Side-chain swaps in a minibinder against Cylas formicarius odorant binding protein 29

The target was odorant binding protein 29 from Cylas formicarius.

Target sequence: MRAFILFAFVYSVTCQMKFSPEDLQIIMKHNPECQKESNAQQSMIMGVIQGQFVEDPALKKHILCLGKKLNYIDEDGKFDADVIREKLAQSISDSGKIEDLIGKCLTEKETAEETAYQSIKCMFDNLK

Starting binder sequence: GISKEEFRRIIEEAYEKLKKRGISRATALLIIYFAGLEAIEDDEEREEFIEVALEFVEEVMAQQ

Structure prediction before any mutation:
Amino acid sequence: MRAFILFAFVYSVTCQMKFSPEDLQIIMKHNPECQKESNAQQSMIMGVIQGQFVEDPALKKHILCLGKKLNYIDEDGKFDADVIREKLAQSISDSGKIEDLIGKCLTEKETAEETAYQSIKCMFDNLK
Amino acid sequence: GISKEEFRRIIEEAYEKLKKRGISRATALLIIYFAGLEAIEDDEEREEFIEVALEFVEEVMAQQ
Repeated sequence: MRAFILFAFVYSVTCQMKFSPEDLQIIMKHNPECQKESNAQQSMIMGVIQGQFVEDPALKKHILCLGKKLNYIDEDGKFDADVIREKLAQSISDSGKIEDLIGKCLTEKETAEETAYQSIKCMFDNLK
Repeated sequence: GISKEEFRRIIEEAYEKLKKRGISRATALLIIYFAGLEAIEDDEEREEFIEVALEFVEEVMAQQ
């Protein structure tokens, strides 16, 4: 059955992610690899696209894996702020807003997984 | 089994419907991608779907 026609019908998206075309290709190309490593369920990953962030270690591991493929964060949980700033500048013209987001959202947590998870959740919450 | 041509048509149709609802290109493509991964049980068909989806993304990215 072609389930994504059904998703188009019943799907409600109140919060929309903005990804560059380049980042989208990296995400789609590497998602199977990261999903195999993380064991994250598809429903959890789909939730992130819709702005829903479940507290599940597998999802956090999945987000870190993709973040590394995108060069936003390394395996030790260290951000590349220059890469992230450049990406934010593609959709945000106000440099003050960009620096505010970086200062608010790029904060280290106890693990690399938690760091990646909280940073993307923070971005979602502040870009509404 | 579902051919590449049929997958392309399904993806295009879903994309246009999502775009008509005001959903961004990136979000629409991700919804279609993950919905397809969820719906397709056969490994060979799933790999074929992924290939077609990536080709469609590349084509869409050639647009303004």

All structures and changes in binding were computational predictions, and none was checked by measurement.

The first variant, p.Leu30Lys, replaced a leucine in binder helix 2 that lay against target Phe19, Leu24 and Ile49. Swapping in lysine was predicted to leave a far weaker binder than the starting design. The complex could not be modeled reliably, probably because a charged side chain suited this hydrophobic patch poorly.

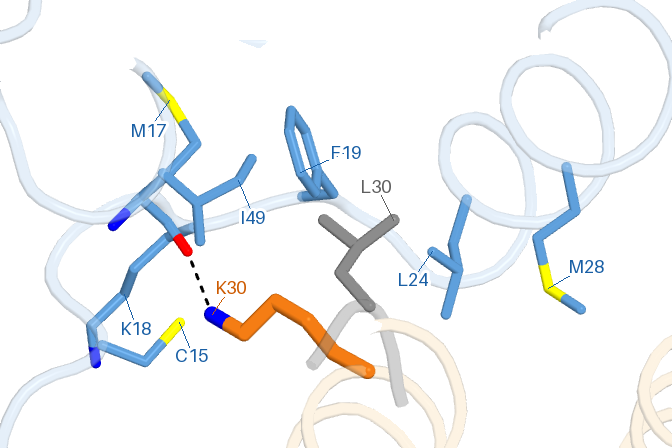
The p.Leu30Lys swap, with the old side chain gray, the new one orange, and target residues including Phe19, Leu24 and Ile49 blue. Here and below, any dashes link polar atoms that lie close in one sampled model; the description keeps to bonds found in a majority of the models.

In p.Thr27His + p.Met61Asn, the helix 2 threonine had hydrogen-bonded to the backbone of target Met17, and the helix 3 methionine had rested on target Pro21. With these swaps, the binder's predicted hold loosened. Binder His27 met target Cys15, Asn61 only grazed the target, and binder Ser24 lost its backbone bond to target Gln16. Reduced nonpolar contact with the proline may have contributed, but the swaps were not separated.

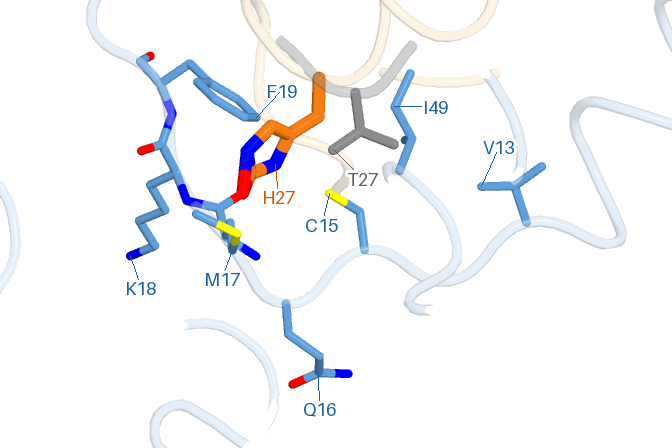
The p.Thr27His swap beside target Cys15, Gln16 and Met17.

The variant p.Ala26Ser + p.Thr27Ile + p.Glu51Asp changed the same threonine, a neighboring alanine that skimmed target Phe19 and Leu24, and a helix 3 glutamate without lasting target contact. The swaps probably left the binder binding far more tightly, according to the prediction, and this variant became the incumbent, the base for further swaps. Binder Ser26 hydrogen-bonded to the backbone of target Phe19 and lay against that residue and target Leu24. Binder Ile27 traded the threonine's bond for contact with the same phenylalanine. Together these interactions plausibly outweighed the loss of binder Ser24's backbone bond to target Gln16.

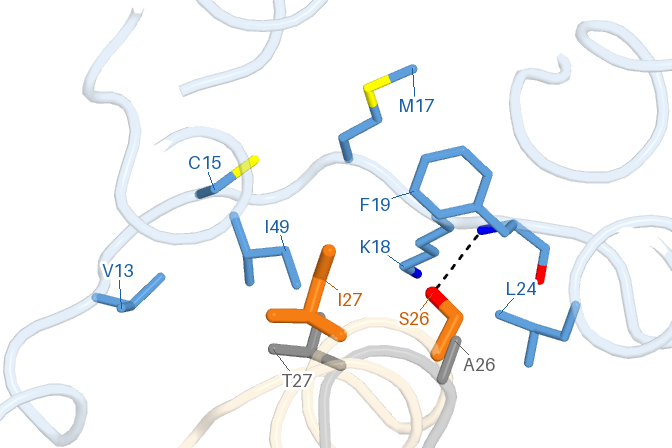
The p.Ala26Ser + p.Thr27Ile swaps with target Met17, Phe19 and Leu24.

The swap p.Ser24Asn altered a binder loop serine that now only brushed target Met17 and Lys18. The modeled complex suggested tighter binding than the incumbent's, and the swap was carried forward. Binder Asn24 hydrogen-bonded to the backbone of target Met17 and leaned on target Lys18, although binder Ile27 slipped off target Phe19. The longer amide side chain apparently reached the target loop more easily than serine.

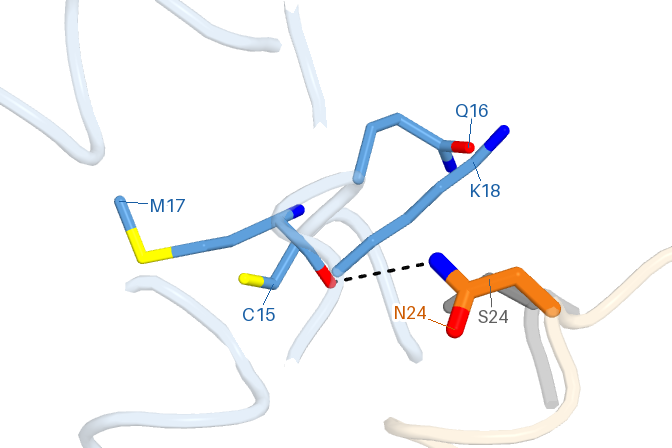
The p.Ser24Asn swap near target Gln16, Met17 and Lys18.

The swap p.Ile31Arg replaced a helix 2 isoleucine that touched target Val13. Its computed annotation was roughly affinity-neutral, and the incumbent stayed. The arginine lay along target Tyr11 and Ile49, and binder Leu30 also reached target Ile49. Meanwhile, binder Arg21 lost its bond to the backbone of target Tyr11, so gains and losses may have canceled.

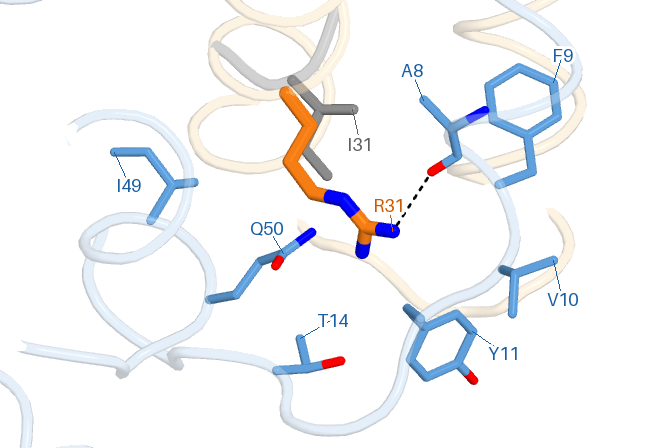
The p.Ile31Arg swap with target Tyr11, Ile49 and Gln50.

In p.Phe34Ile + p.Leu54Ile, the helix 2 phenylalanine had nestled among target Asn31, Ile45, Met46 and Ile49, its backbone bonded to target Gln42. The helix 3 leucine had contacted target Gln25, Met28 and Lys29. Swapping in both isoleucines was expected to leave a much weaker binder. Binder Ile34 kept the hydrophobic partners but lost the polar ones, and binder Ile54 lost target Gln25. Isoleucine may have been too small to fill the ring's place, though neither swap was tested alone.

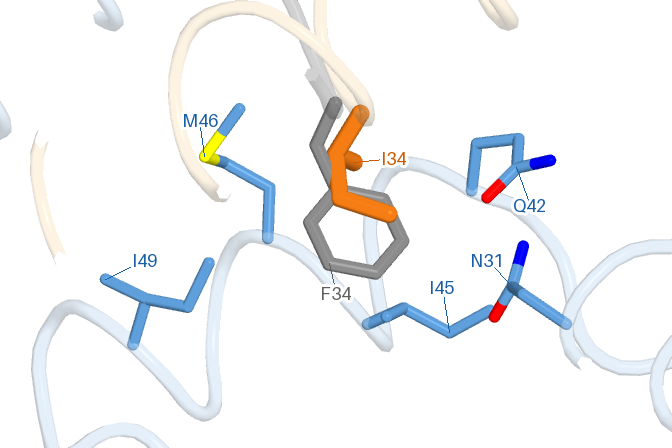
The p.Phe34Ile swap among target Asn31, Gln42, Ile45, Met46 and Ile49.

The variant p.Ile23Val + p.Ser26Phe changed a loop isoleucine resting on target Val13 and the serine bonded to the backbone of target Phe19. With this pair, the modeled hold loosened sharply. Binder Phe26 contacted target Pro21 and Leu24 but lacked the hydrogen bond, binder Val23 left target Val13, and binder Asn24 lost its bond to target Met17. A bulky ring in place of a small hydroxyl may have displaced the target loop.

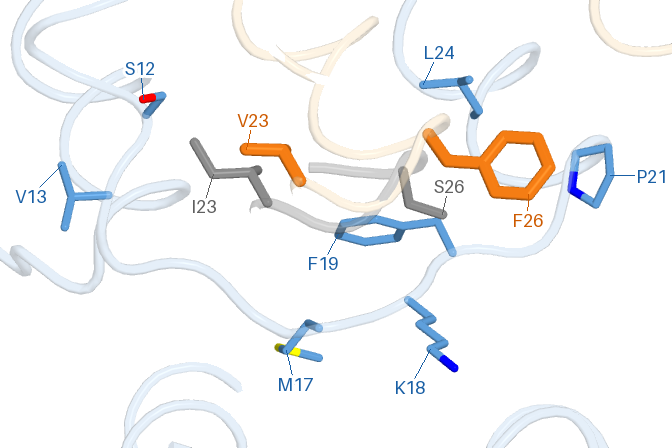
The p.Ile23Val + p.Ser26Phe swaps with target Val13, Phe19, Pro21 and Leu24.

In p.Glu6Lys + p.Leu30Arg, the helix 1 glutamate had no persistent partner in the incumbent, whereas the leucine sat on target Phe19 and Leu24. The prediction was that the pair left the binder binding far less tightly. No dependable arrangement of the complex emerged. The resemblance to p.Leu30Lys pointed to charge in the hydrophobic patch as the likely cause.

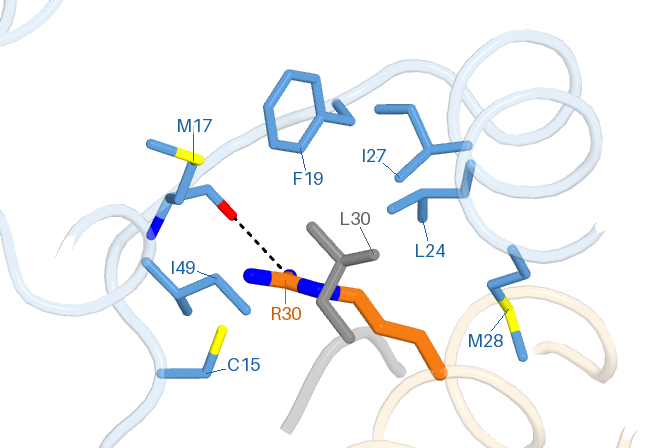
The p.Leu30Arg swap near target Phe19, Leu24 and Ile49.

The swap p.Ala53Met lengthened a helix 3 residue that scarcely reached target Met28. The modeled complex suggested essentially unchanged binding, and the incumbent was retained. Binder Met53 settled against target Met28, while binder Ile23 lost target Val13. Extra contact with a methionine the binder already engaged seemed to add little.

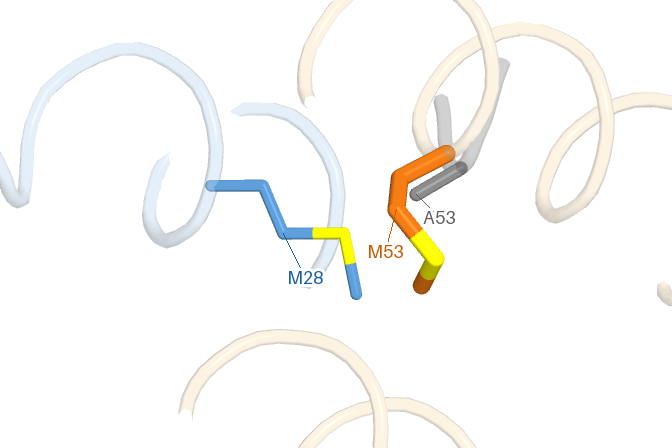
The p.Ala53Met swap beside target Met28.

In p.Leu37Met + p.Ile50Thr, the helix 2 leucine had lightly touched target Asn31 and Gln42, and the helix 3 isoleucine had grazed target Met28 and Pro32. The predicted annotation was affinity-enhancing, and both swaps entered the incumbent. Binder Met37 rested on target Gln42, while Thr50 remained marginal. Binder Ile27 gained target Met17 and Phe19, although binder Phe34 lost its backbone bond to target Gln42. The flexible methionine may have fitted the target surface better, but its contribution was not isolated.

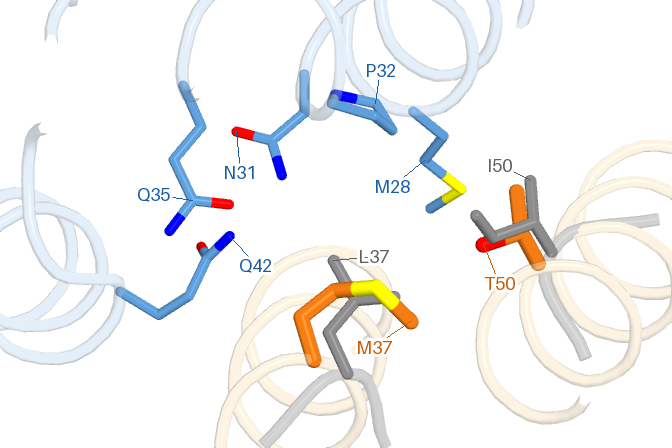
The p.Leu37Met + p.Ile50Thr swaps with target Met28, Pro32 and Gln42.

The variant p.Ser26Lys + p.Ala35Val replaced the serine bonded to target Phe19 and a helix 2 alanine touching target Leu6. Swapping in these larger residues was predicted to leave a far weaker binder. Binder Lys26 stretched along target Phe19, Ser20, Pro21 and Leu24 without the hydrogen bond, and binder Val35 met target Phe4 and Met46. Binder Asn24 again lost its bond to target Met17, suggesting that bulk at binder position 26 disturbed pairing with the target loop.

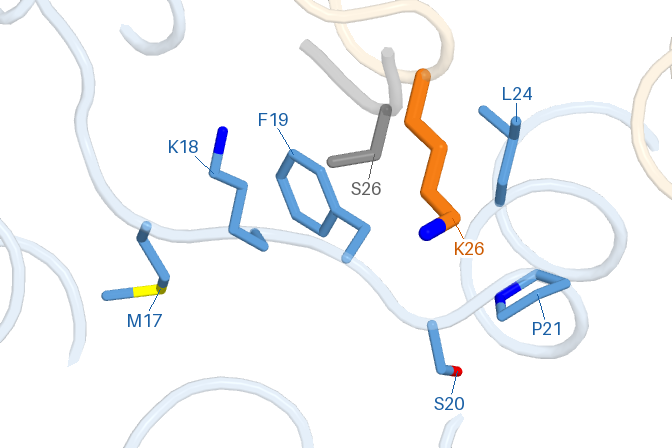
The p.Ser26Lys swap alongside target Phe19, Ser20, Pro21 and Leu24.

In helix 3, p.Asp43Glu + p.Glu44Lys + p.Leu54Ile changed two acidic residues lacking stable target contacts and the leucine lying on target Gln25, Met28 and Lys29. With these swaps, the computed hold was about the same, and none was kept. Binder Glu43 formed a salt bridge with target Lys36, Lys44 stayed free, and Ile54 retained the leucine's partners while adding a backbone bond to target Gln25. This apparent tolerance implicated p.Phe34Ile in the earlier loss, unless the salt bridge masked a cost here.

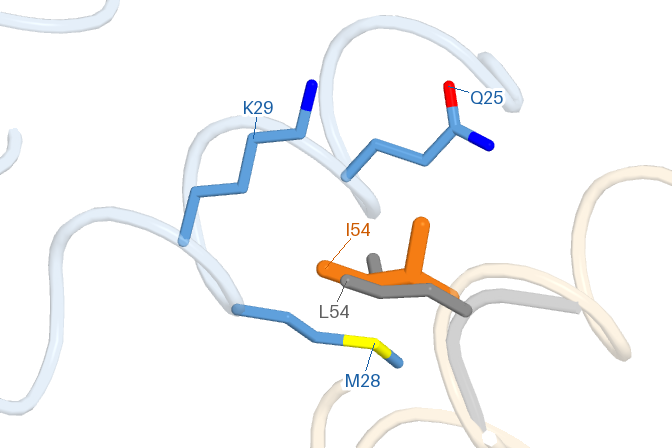
The p.Leu54Ile swap with target Gln25, Met28 and Lys29.

The swap p.Tyr33Leu removed a helix 2 tyrosine that lay against target Met28 and Asn31, hydrogen-bonding to the former's backbone and to the latter. In the prediction, leucine probably left the binder binding much less tightly. Binder Leu33 kept only nonpolar contact with target Met28, and binder Met37 shifted from target Gln42 to Pro32. Leucine presumably lacked both the reach and the hydroxyl that this site favored.

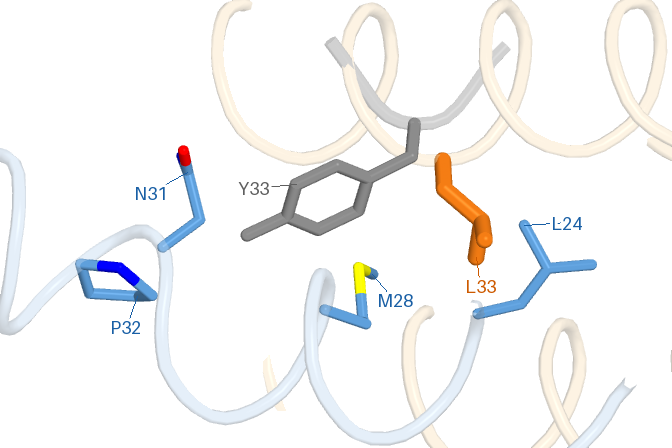
The p.Tyr33Leu swap near target Met28, Asn31 and Pro32.

In p.Lys17Glu + p.Ala35Gly, the helix 1 lysine had no regular target partner, and the alanine had touched target Leu6. The modeled complex suggested binding comparable to that of the incumbent, which stayed. Binder Glu17 remained unengaged, and binder Gly35 merely brushed target Met46. The alanine's contact therefore appeared dispensable.

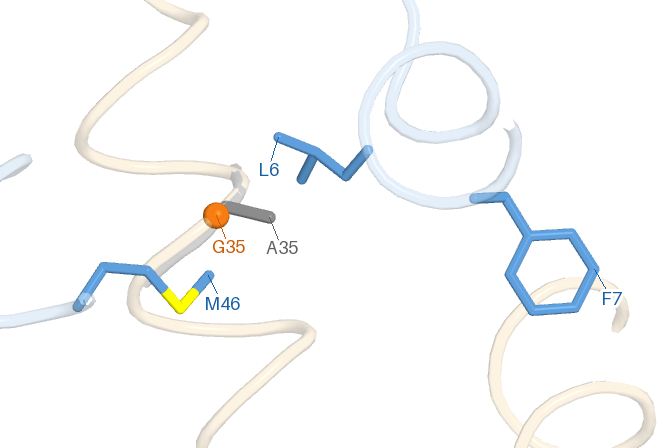
The p.Ala35Gly swap with target Leu6, Phe7 and Met46.

The swap p.Tyr33Met also replaced the tyrosine bonded to target Met28 and Asn31. Its computed annotation was strongly affinity-reducing. Binder Met33 touched target Met28 but reproduced none of the hydrogen bonds. Because leucine and methionine fared alike, hydrophobicity alone seemed insufficient, although the roles of the ring and its hydroxyl were not distinguished.

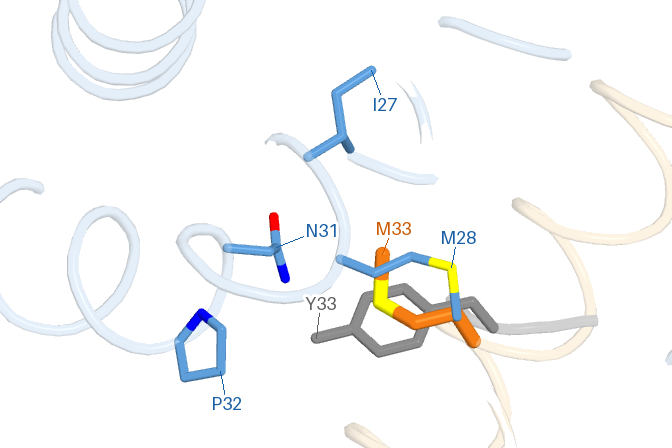
The p.Tyr33Met swap beside target Ile27, Met28 and Asn31.

The swap p.Ile31Arg recurred in the updated incumbent, where the isoleucine contacted target Val10 and Val13. Swapping in arginine was expected to leave an about equally good binder, and it was not adopted. Binder Arg31 hydrogen-bonded to the backbones of target Ala8 and Tyr11 and lay against target Ile49 and Gln50. The cost of desolvating arginine and giving up the valine contacts may have offset those bonds.

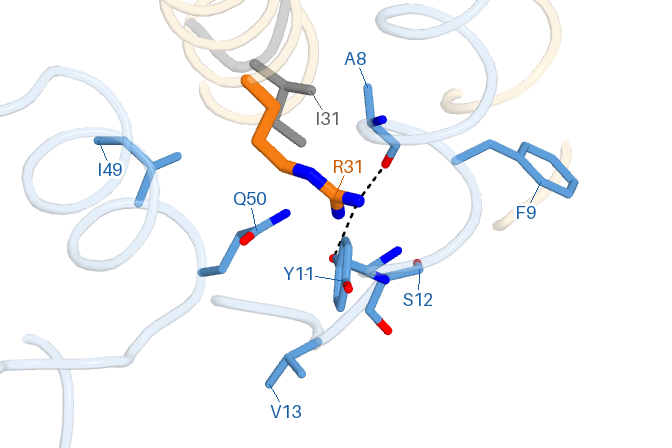
The p.Ile31Arg swap among target Ala8, Tyr11, Ile49 and Gln50.

The variant p.Ile31Arg + p.Ala35Gly + p.Ala62Ile changed that same isoleucine, the alanine on target Leu6, and a helix 3 alanine with no sustained contact. With all three, the predicted hold was essentially unchanged, and the incumbent stood. Binder Arg31 met target Ile49, binder Gly35 skimmed target Met46, and binder Ile62 reached target Pro21. The result fitted the earlier tolerance for the first two swaps, and the added proline contact brought no evident benefit.

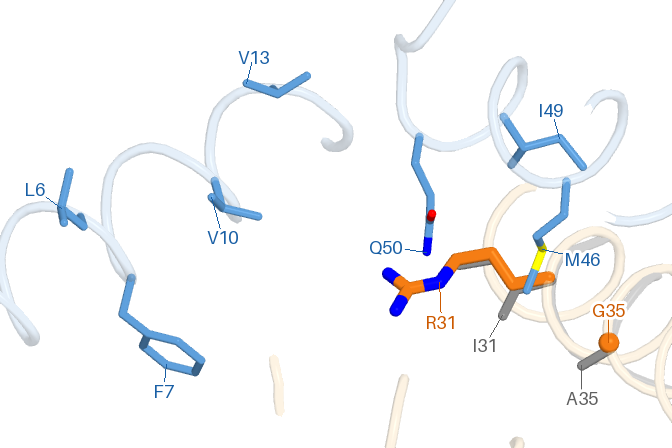
The p.Ile31Arg + p.Ala35Gly swaps with target Leu6, Val13, Met46 and Ile49.

On its own, p.Lys17Glu reversed the charge of the helix 1 lysine that lacked a target partner. It probably left the binder binding about as tightly, by the computed comparison, and was not retained. Binder Glu17 found no partner either, although binder Arg21 gained target Phe9. The position was likely too far from the target for its charge to matter.

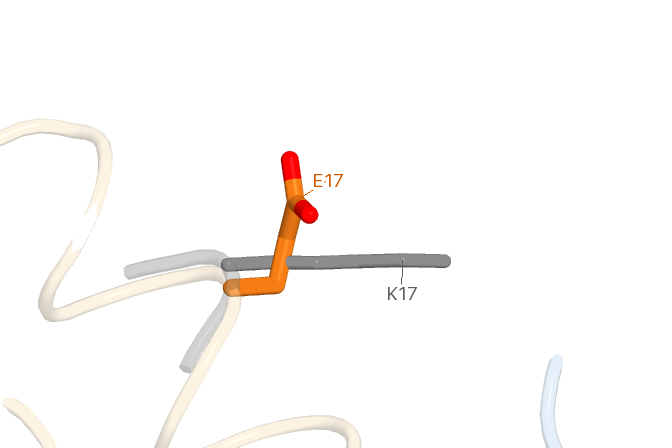
The p.Lys17Glu swap, with no target residue near enough to be drawn.

In p.Glu6Leu + p.Ile27Thr + p.Met37His, the glutamate had been unengaged, the isoleucine had rested on target Met17 and Phe19, and the methionine on target Gln42. The modeled complex suggested looser binding than the incumbent's. Binder Leu6 made no lasting contact, binder Thr27 recovered the bond to the backbone of target Met17, and binder His37 only grazed target Gln42 and nearby residues. The restored bond apparently did not repay the lost packing, though the cost could not be assigned to one swap.

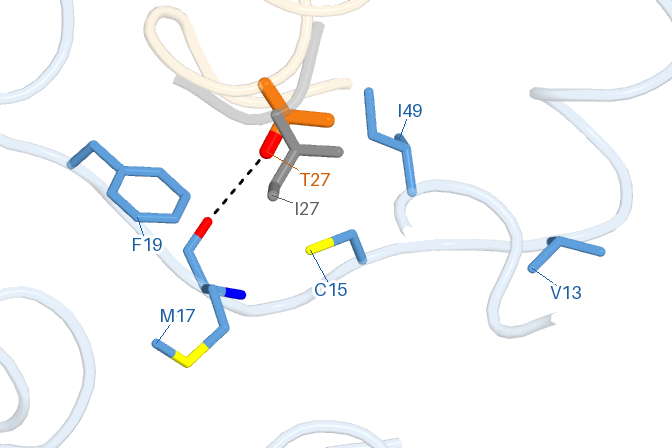
The p.Ile27Thr swap near target Cys15, Met17 and Phe19.

The best design overall carried p.Ser24Asn + p.Ala26Ser + p.Thr27Ile + p.Leu37Met + p.Ile50Thr + p.Glu51Asp. It was predicted to bind far more tightly than the starting design, and its interface was modeled with confidence.

Final binder sequence: GISKEEFRRIIEEAYEKLKKRGINRSIALLIIYFAGMEAIEDDEEREEFTDVALEFVEEVMAQQ

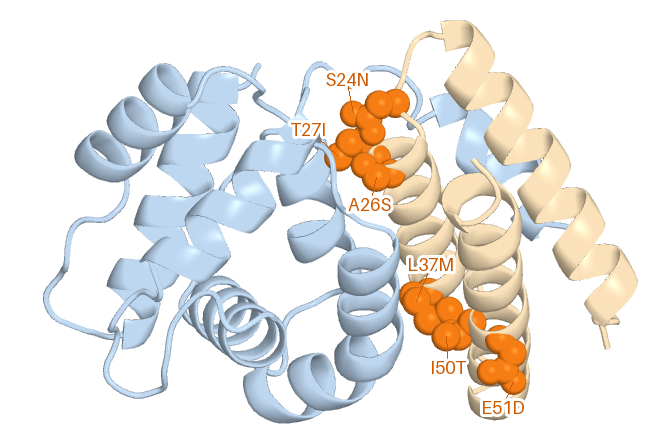
The whole final complex, with the target pale blue, the binder pale orange, and side chains differing from the start as orange spheres.

Overall, the predictions favored an interface carried by binder helix 2 and the loop before it. At its center, they favored nonpolar Leu30 against target Phe19 and Leu24, a tyrosine at binder position 33 bonded to target Met28 and Asn31, and probably a large aromatic residue at binder position 34 against target Ile45, Met46 and Ile49. The backbone of target Met17 and Phe19 was best met by compact hydrogen-bonding side chains, binder Asn24 and Ser26. Nonpolar Ile27 and Met37 in the binder were also favored, although they, like Ser26, were assessed only in combinations. Binder Leu54, Val57 and Met61 added nonpolar cover along the target helix from Pro21 to Lys29.

The predictions disfavored positive charge at binder position 30, aliphatic replacements for the ring at 33 and probably at 34, and variants with bulky side chains at 26. The tested changes at binder positions 17, 31 and 53, and glycine at 35, were tolerated without predicted gain, even where they created new contacts.